User: The target is a bacterial BrnT family toxin.

Target sequence: MRFEWDPAKATANERKHKVTFEAAQSVFYDEFAVQFFDDEHSEDEERFLLLGMSSDAKLLLVCHCERERGEVIRIISARKATTREAKFYRGS

Starting nanobody, numbered sequentially along the chain: QVQLVESGGALVQPGGSLRLSCAASGFAVRLYVMRWYRQAPGKEREWVAGINGYTGRTSYEDSVKGRFTISRDDARNTVYLQMNSLKPEDTAVYYCAKFELSMDSDPPAYWGQGTQVTVSS

Computed backbone of the complex, before any changes:
């Protein structure tokens, strides 16, 4: 499994949300992560939201899509989960 | 149009079993987090069980673990709640709900009308 992203988007995301895409990448290794379909943004390609724990122990919401028949994950944006969203991680 | 219709609620004796159904239309349950909630008279609605549609992973509130099972049939677009070893404290209106998340907004949940479960001798 490989990861990719637009470096300009990663820089903007870190400035806006204080979350690096490297931290977002680590969420994909959380066995308890919960994936949601991103209905609002799936017109041209299917986008997903991954709710899970990063390697630096932060609960993140990561927007991504799949490329190359699932062999490549493209990270689009990431931020810390809200208190409401955190409830989906353990009790959802 | 999103629609959720619960059914299968009934009056049963303690120790009995029921299977609730939530028939969904207007969306595919396999793509969304689906949940059962319940509300007893005079109490707030509480979460009971959830299934992540995409991964199929399930989760349960502590008081129902081992007694309740959430499942789904993607071909029928229906979510189920199998309730075993029912107790009087399980008496409530049971609601099915569709949830989604968004990076930029807080989209609303959709709820069914509810189905009454009564556990009484």
């Amino acid at each position: 499994m490989r990861f990719e992203w637009d470096p300009a988007k990663a820089t903007a995301n870190e400035r806006k949300h204080k979350v690096t895409f490297e931290a977002a990448q680590s969420v994909f290794y959380d066995e308890f992560a919960v994936q949601f379909f991103d209905d609002e943004h799936s017109e041209d390609e299917e986008r997903f939201l991954l709710l899970g724990m990063s390697s630096d122990a932060k609960l993140l919401l990561v927007c991504h899509c799949e490329r190359e028949r699932g062999e490549v994950i493209r990270i689009i944006s990431a931020r810390k989960a809200t208190t409401r969203e955190a409830k989906f991680y353990r009790g959802s | 149009q999103v629609q959720l219709v619960e059914s299968g609620g009934a009056l049963v004796q303690p120790g009995g079993s029921l299977r609730l159904s939530c028939a969904a239309s207007g969306f595919a349950v396999r793509l969304y987090v689906m949940r059962w909630y319940r509300q007893a008279p005079g109490k707030e609605r509480e979460w009971v069980a959830g299934i992540n549609g995409y991964t199929g992973r399930t989760s349960y509130e502590d008081s129902v673990k081992g007694r309740f099972t959430i499942s789904r049939d993607d071909a029928r677009n229906t979510v189920y709640l199998q309730m075993n070893s029912l107790k009087p404290e399980d008496t409530a209106v049971y609601y099915c709900a569709k949830f989604e998340l968004s990076m930029d907004s807080d989209p609303p949940a959709y709820w069914g009308q509810g189905t009454q479960v009564t556990v009484s001798s």

All structures and outcomes here are computed predictions, untested by experiment.

What happens with arginine in place of the binder's Tyr54?

Advisor: Tyr54, in CDR2, rests against the target's Gln35 and Phe48. The mutant ranks about the same, so the starting design remains the running best. Arginine keeps the Phe48 contact, hydrogen-bonds to Gln35 and forms a salt bridge with target Glu66, while binder Tyr32 loses its hydrogen bond to target Asp39. The gains and losses may cancel.

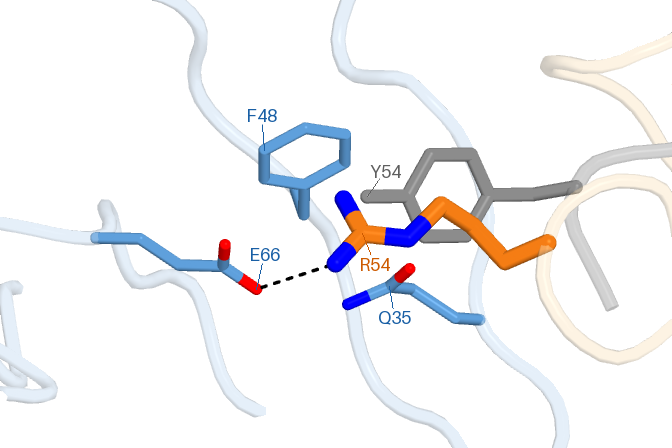
Arginine in place of Tyr54, with the old side chain gray, the new one orange, and target Gln35, Phe48 and Glu66 blue. Throughout, dashed lines are the polar contacts of just the one model drawn; some don't hold up in repeat predictions, and the text doesn't count them.

User: What about glutamate in place of Asn52?

Advisor: This CDR2 asparagine touches the target's Val34 and hydrogen-bonds to the backbone of Gln35. Predicted binding is greatly improved, and the mutant becomes the running best. Glutamate still touches Val34. Elsewhere, binder Tyr54 reaches target Phe37, and binder Pro107 gains a backbone hydrogen bond to target Arg84, so the benefit may lie in how the whole nanobody settles.

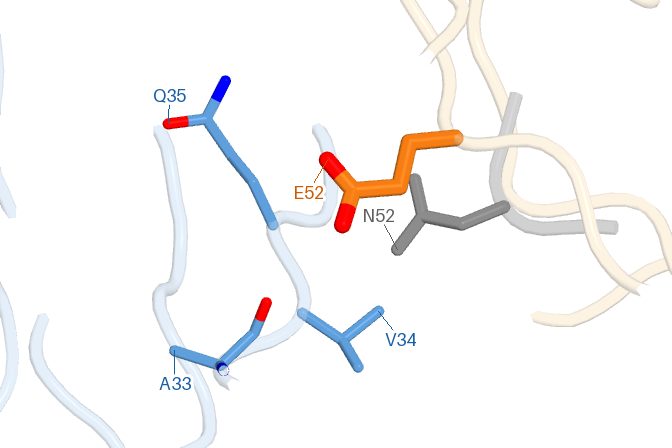
Glutamate in place of Asn52, beside target Ala33, Val34 and Gln35.

User: And glycine in place of Tyr54?

Advisor: The tyrosine now lies against the target's Phe37, Glu46 and Phe48, with a hydrogen bond to Glu46. This mutant ranks worse, so tyrosine stays. Glycine makes no lasting contact, and losing the ring and hydroxyl probably explains the drop.

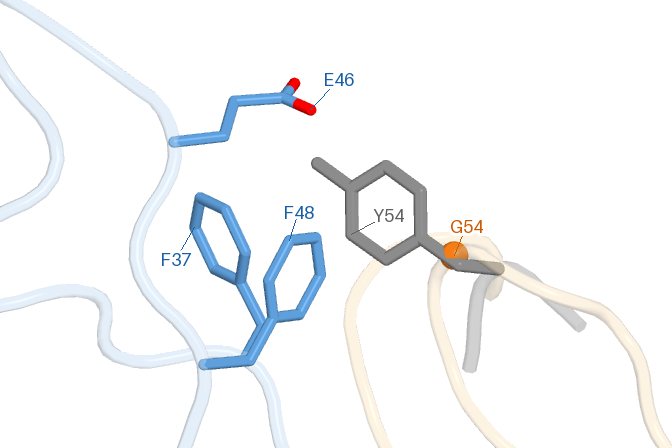
Glycine in place of Tyr54, with target Phe37, Glu46 and Phe48.

User: How does phenylalanine in place of Asp104 fare?

Advisor: Asp104, in CDR3, only grazes the target's His41. The mutant is expected to be a far weaker binder and is set aside. It cannot be placed reliably on the target, which so faint an original contact does not explain. Perhaps aspartate supports the loop's shape, or the ring is too bulky here.

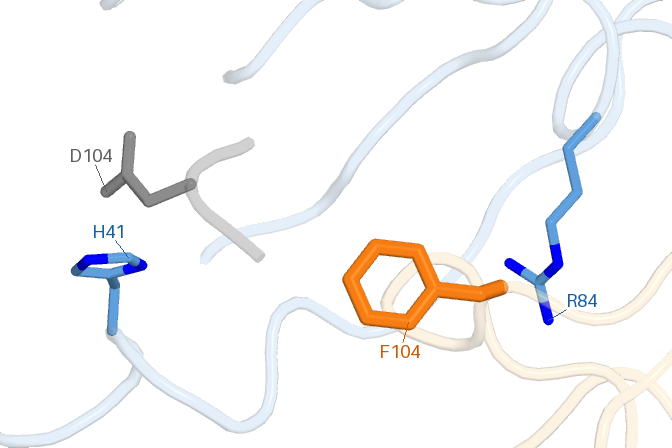
Phenylalanine in place of Asp104, overlaid on the earlier design's pose near target His41 and Arg84.

User: What does leucine in place of Glu52 do?

Advisor: Glu52 sits against the target's Val34. With leucine, predicted binding is sharply reduced, and glutamate is kept. No dependable binding arrangement emerges. Although a hydrophobic side chain seems a natural partner for valine, this position apparently needs something else.

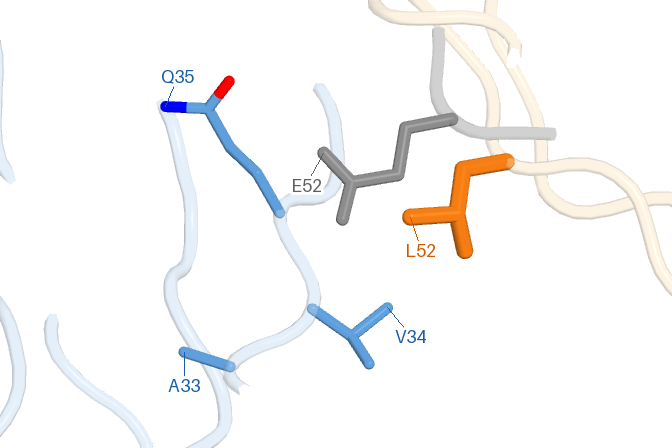
Leucine in place of Glu52, near target Ala33, Val34 and Gln35.

User: And valine in place of Glu52?

Advisor: The contact at stake is again with the target's Val34. Valine ranks far worse than the running best and is dropped. The nanobody's placement is uncertain here too, suggesting that a smaller nonpolar group does not supply what leucine lacks.

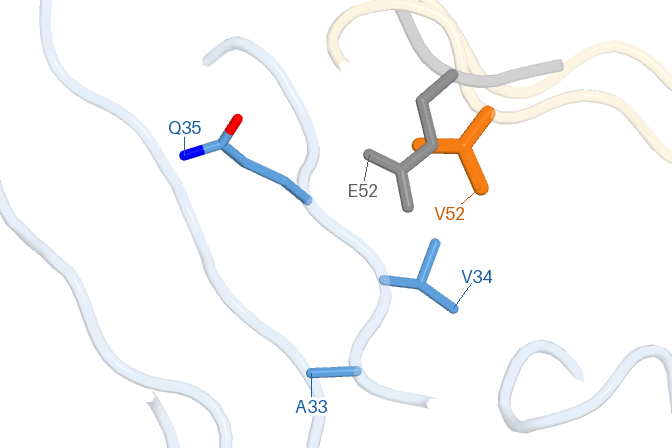
Valine in place of Glu52, with target Ala33, Val34 and Gln35.

User: What about lysine in place of Leu101, together with alanine in place of Ser105?

Advisor: In CDR3, Leu101 nestles among the target's Phe36, Glu85 and Phe88, while Ser105 hydrogen-bonds to its Glu40. The pair ranks far worse, and neither mutation is kept. There is no trustworthy bound structure. Burying a charge between aromatic rings is a plausible cost, as is losing the hydroxyl, but their effects cannot be separated.

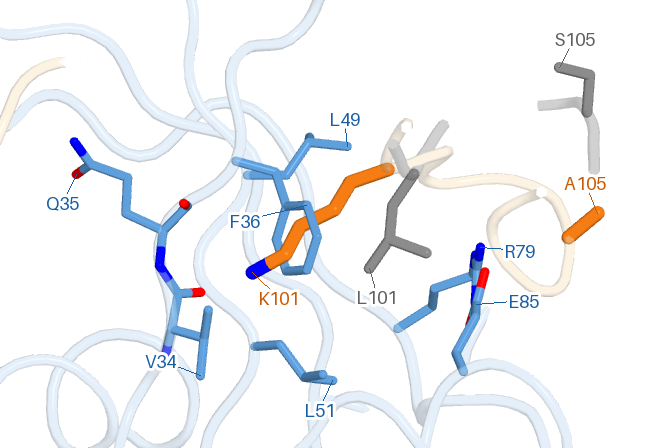
Lysine and alanine in place of Leu101 and Ser105, overlaid on the earlier design's pose, with target residues including Phe36, Leu49, Leu51 and Glu85.

User: What follows from lysine in place of Asp106?

Advisor: This CDR3 aspartate lies against the target's Arg84 in a salt bridge. Predicted binding is essentially unchanged, and the running best stands. Lysine only brushes Arg84, while binder Tyr32 gains contact with target Phe37. The bridge may be worth little, as is common where water competes for the charges.

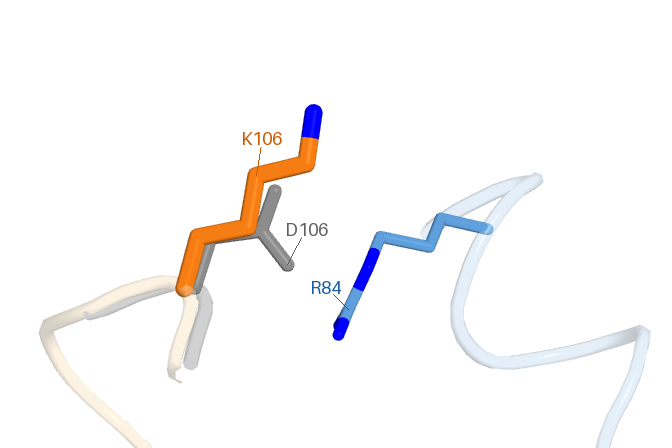
Lysine in place of Asp106, beside target Arg84.

User: How about tyrosine in place of Glu52?

Advisor: The glutamate's partner is still target Val34. A much weaker binder is expected, so glutamate remains. Tyrosine also touches Val34, and binder Arg57 gains a hydrogen bond to the backbone of target Glu31. These contacts do not explain the loss.

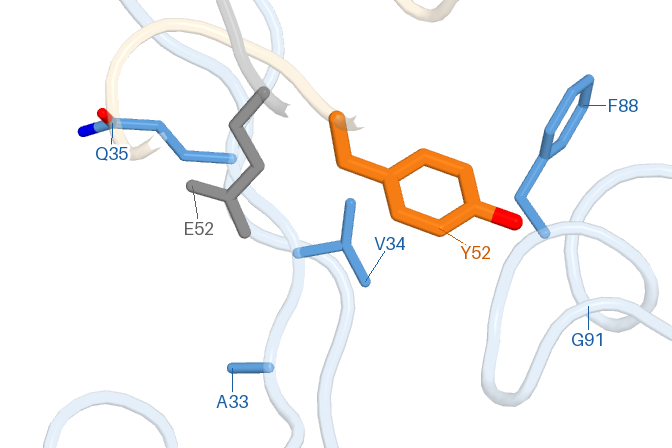
Tyrosine in place of Glu52, with target Ala33, Val34, Gln35, Phe88 and Gly91.

User: And serine in place of Glu52?

Advisor: This shortens the side chain that meets target Val34. The mutant ranks far worse and is discarded. Serine hardly reaches Val34, and binder Tyr54 loses its hydrogen bond to target Glu46, though binder Arg57 gains one to the backbone of target Glu31. A small polar group may be unable to seat CDR2 as glutamate does.

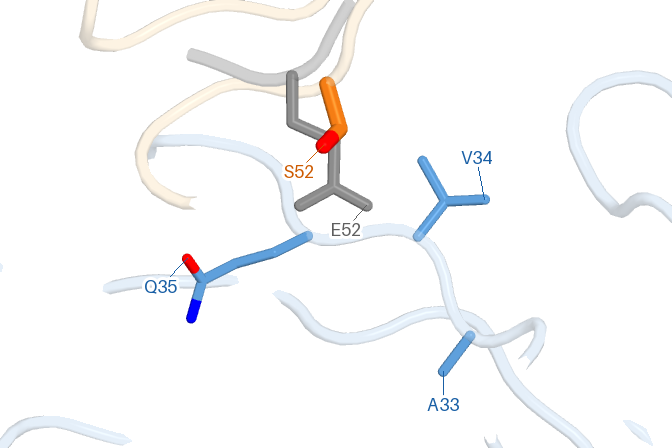
Serine in place of Glu52, near target Ala33, Val34 and Gln35.

User: What happens with methionine in place of Phe99 and histidine in place of Ser105?

Advisor: In CDR3, Phe99 leans on the target's Phe88, and Ser105 hydrogen-bonds to its Glu40. This mutant ranks better, and both mutations enter the running best. Each new residue keeps its predecessor's contact. Binder Leu101 now reaches target Leu51, while binder Ser102 loses its hydrogen bond to Glu40. The loop may fit more snugly, but neither mutation can be credited alone.

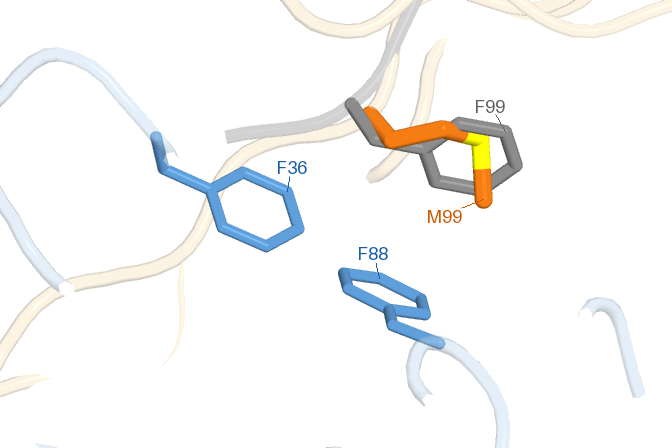
Methionine in place of Phe99, with target Phe36 and Phe88.

User: On this background, what does glycine in place of Tyr54 do?

Advisor: Here the tyrosine touches the target's Glu46 and Phe48 and hydrogen-bonds to Glu46. Predicted binding is reduced, so tyrosine is retained. Glycine again has no stable contact, and its flexibility may also loosen CDR2.

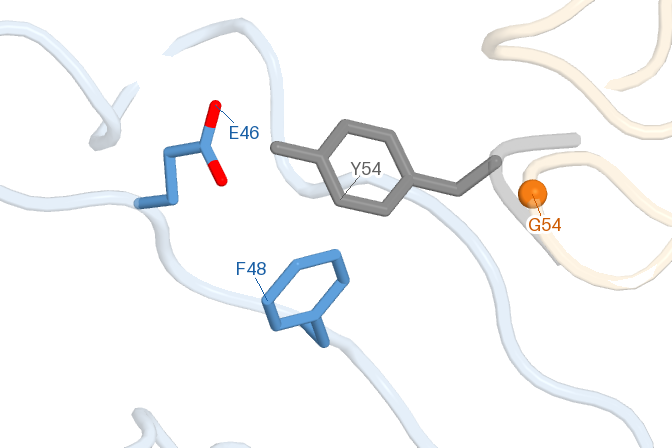
Glycine in place of Tyr54, beside target Glu46 and Phe48.

User: What about arginine in place of Pro108?

Advisor: Pro108, in CDR3, has no consistent contact with the target. The mutant is expected to be a stronger binder and takes over as the running best. Arginine itself only skims target Phe88. Binder Ser102 regains its hydrogen bond to target Glu40, and the backbone of framework Tyr60 bonds to target Arg90. Against that, binder Lys65 nears the similarly charged Arg90, and binder Met103 leaves target Ala78. The benefit is probably indirect, perhaps from lifting proline's backbone constraint.

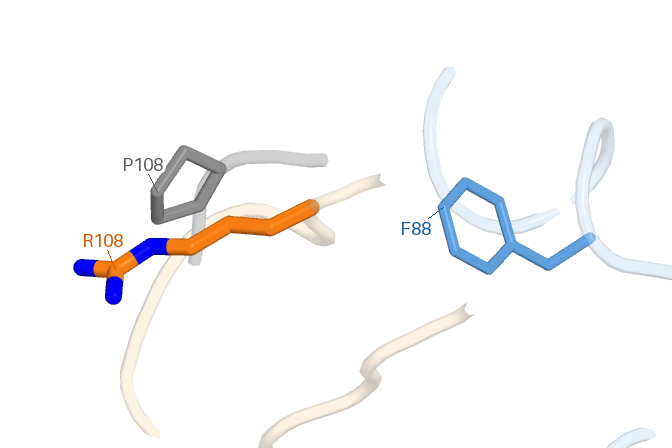
Arginine in place of Pro108, near target Phe88.

User: And glycine in place of Pro107?

Advisor: This CDR3 proline lies along a target helix, touching Arg84, Glu85 and Phe88. The ranking hardly moves, so proline stays. Glycine meets all three only lightly. Binder Met103 recovers target Ala78, while binder Tyr60 loses its bond to target Arg90. The proline's packing seems dispensable.

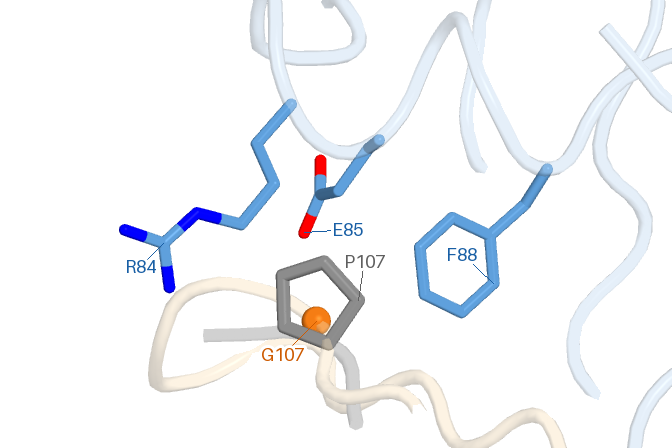
Glycine in place of Pro107, with target Arg84, Glu85 and Phe88.

User: How does tyrosine in place of Arg108 compare?

Advisor: Arg108 has just a glancing contact with target Phe88. The two designs rank about level, and arginine is kept. Tyrosine touches Phe88 just as lightly, which fits the idea that removing proline matters more than adding a positive charge.

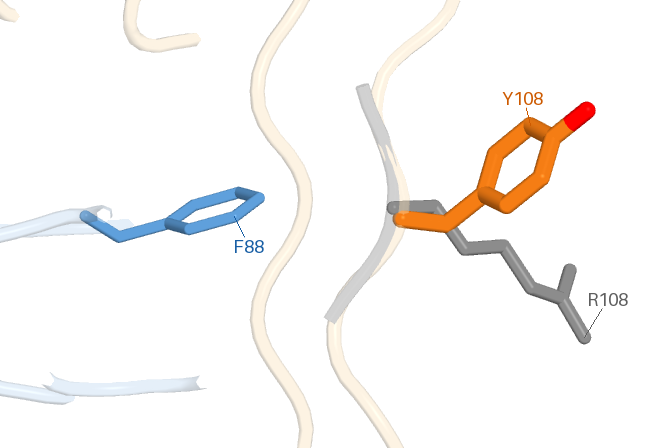
Tyrosine in place of Arg108, beside target Phe88.

User: What about arginine in place of Asp106, with isoleucine in place of Ala109?

Advisor: Asp106 forms its salt bridge with target Arg84, and Ala109, also in CDR3, grazes target Phe88. Predicted binding is about the same, so neither mutation is carried forward. Arginine lies against Arg84 despite their like charges, and isoleucine rests on Phe88. Binder Arg35 gains hydrogen bonds to the backbones of target Lys87 and Tyr89, while binder Tyr60 loses its bond to target Arg90. The added contacts may offset the repulsion.

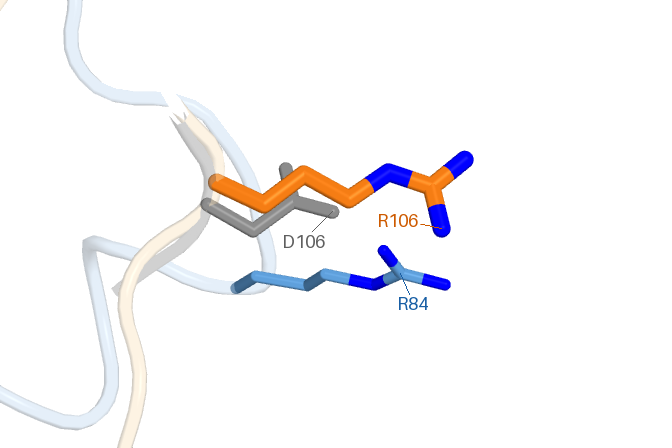
Arginine in place of Asp106, next to target Arg84.

User: What does glutamine in place of Glu100 do?

Advisor: Glu100, in CDR3, scarcely meets target Phe88. The mutant ranks much like the running best, which stands. Glutamine lightly touches the target's Asp39 and Phe88. Binder Arg57 loses its hydrogen bond to the backbone of target Glu31, and binder Leu101 loses contact with target Glu85. The negative charge here appears to matter little.

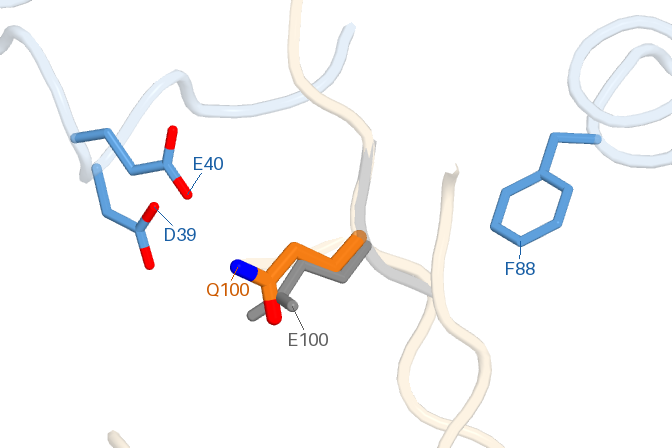
Glutamine in place of Glu100, with target Asp39, Glu40 and Phe88.

User: And methionine in place of Leu101?

Advisor: Leu101 now sits among the target's Phe36, Leu51, Glu85 and Phe88. Predicted binding is improved, making this the running best. Methionine gives up Leu51, keeps the other partners and reaches target Leu49 and Leu61, although binder Ser102 loses its hydrogen bond to target Glu40. A longer, unbranched side chain probably follows this hydrophobic pocket more closely.

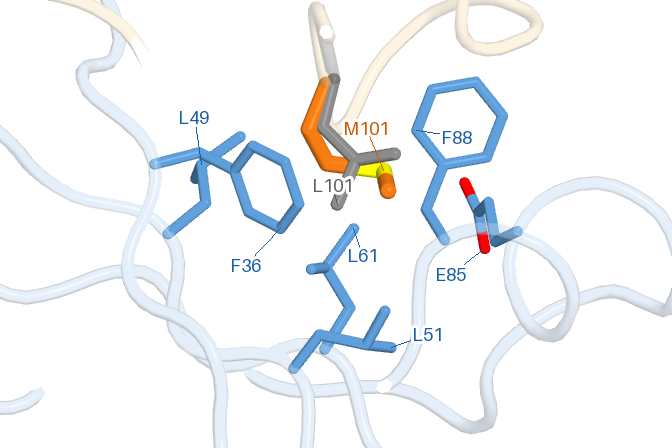
Methionine in place of Leu101, among target Phe36, Leu49, Leu51, Leu61, Glu85 and Phe88.

User: Which design ranks best overall?

Advisor: The one carrying Glu52, Met99, Met101, His105 and Arg108. It ranks far better than the start, and its interface is predicted with confidence.

Its sequence: QVQLVESGGALVQPGGSLRLSCAASGFAVRLYVMRWYRQAPGKEREWVAGIEGYTGRTSYEDSVKGRFTISRDDARNTVYLQMNSLKPEDTAVYYCAKMEMSMDHDPRAYWGQGTQVTVSS

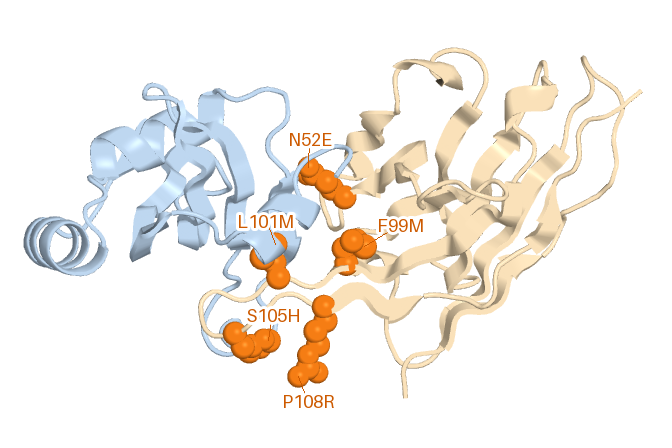
The whole final complex, with the target pale blue, the binder pale orange and the side chains that differ from the start as orange spheres.

User: What does this target want from a binder?

Advisor: The predictions favor flexible hydrophobic side chains in CDR3. Binder Met101 fits among the target's Phe36, Leu49, Leu61 and Phe88. Binder Met103 shares the two leucines and extends to target Cys63, Ser77 and Arg79, though no mutant tests it. Met99 and His105 are favored as a pair, meeting target Phe88 and Glu40 respectively. At binder position 108, arginine ranks above proline, and tyrosine does about as well as arginine.

In CDR2, the predictions strongly favor glutamate at 52 over asparagine, leucine, valine, tyrosine and serine. It touches target Val34 and, in the best design, hydrogen-bonds to the backbone of Gln35. The starting asparagine does both too, so glutamate's advantage may come from its length and charge. Position 54 favors a large side chain that can cover target Phe48 and offer a hydrogen bond, as tyrosine does and as arginine does in the starting background.

Binder positions 100, 106 and 107 appear tolerant, even of charge reversal at 106. The changes to avoid, by these predictions, are replacing Glu52, cutting position 54 back to glycine, putting phenylalanine at 104, and combining lysine at 101 with alanine at 105.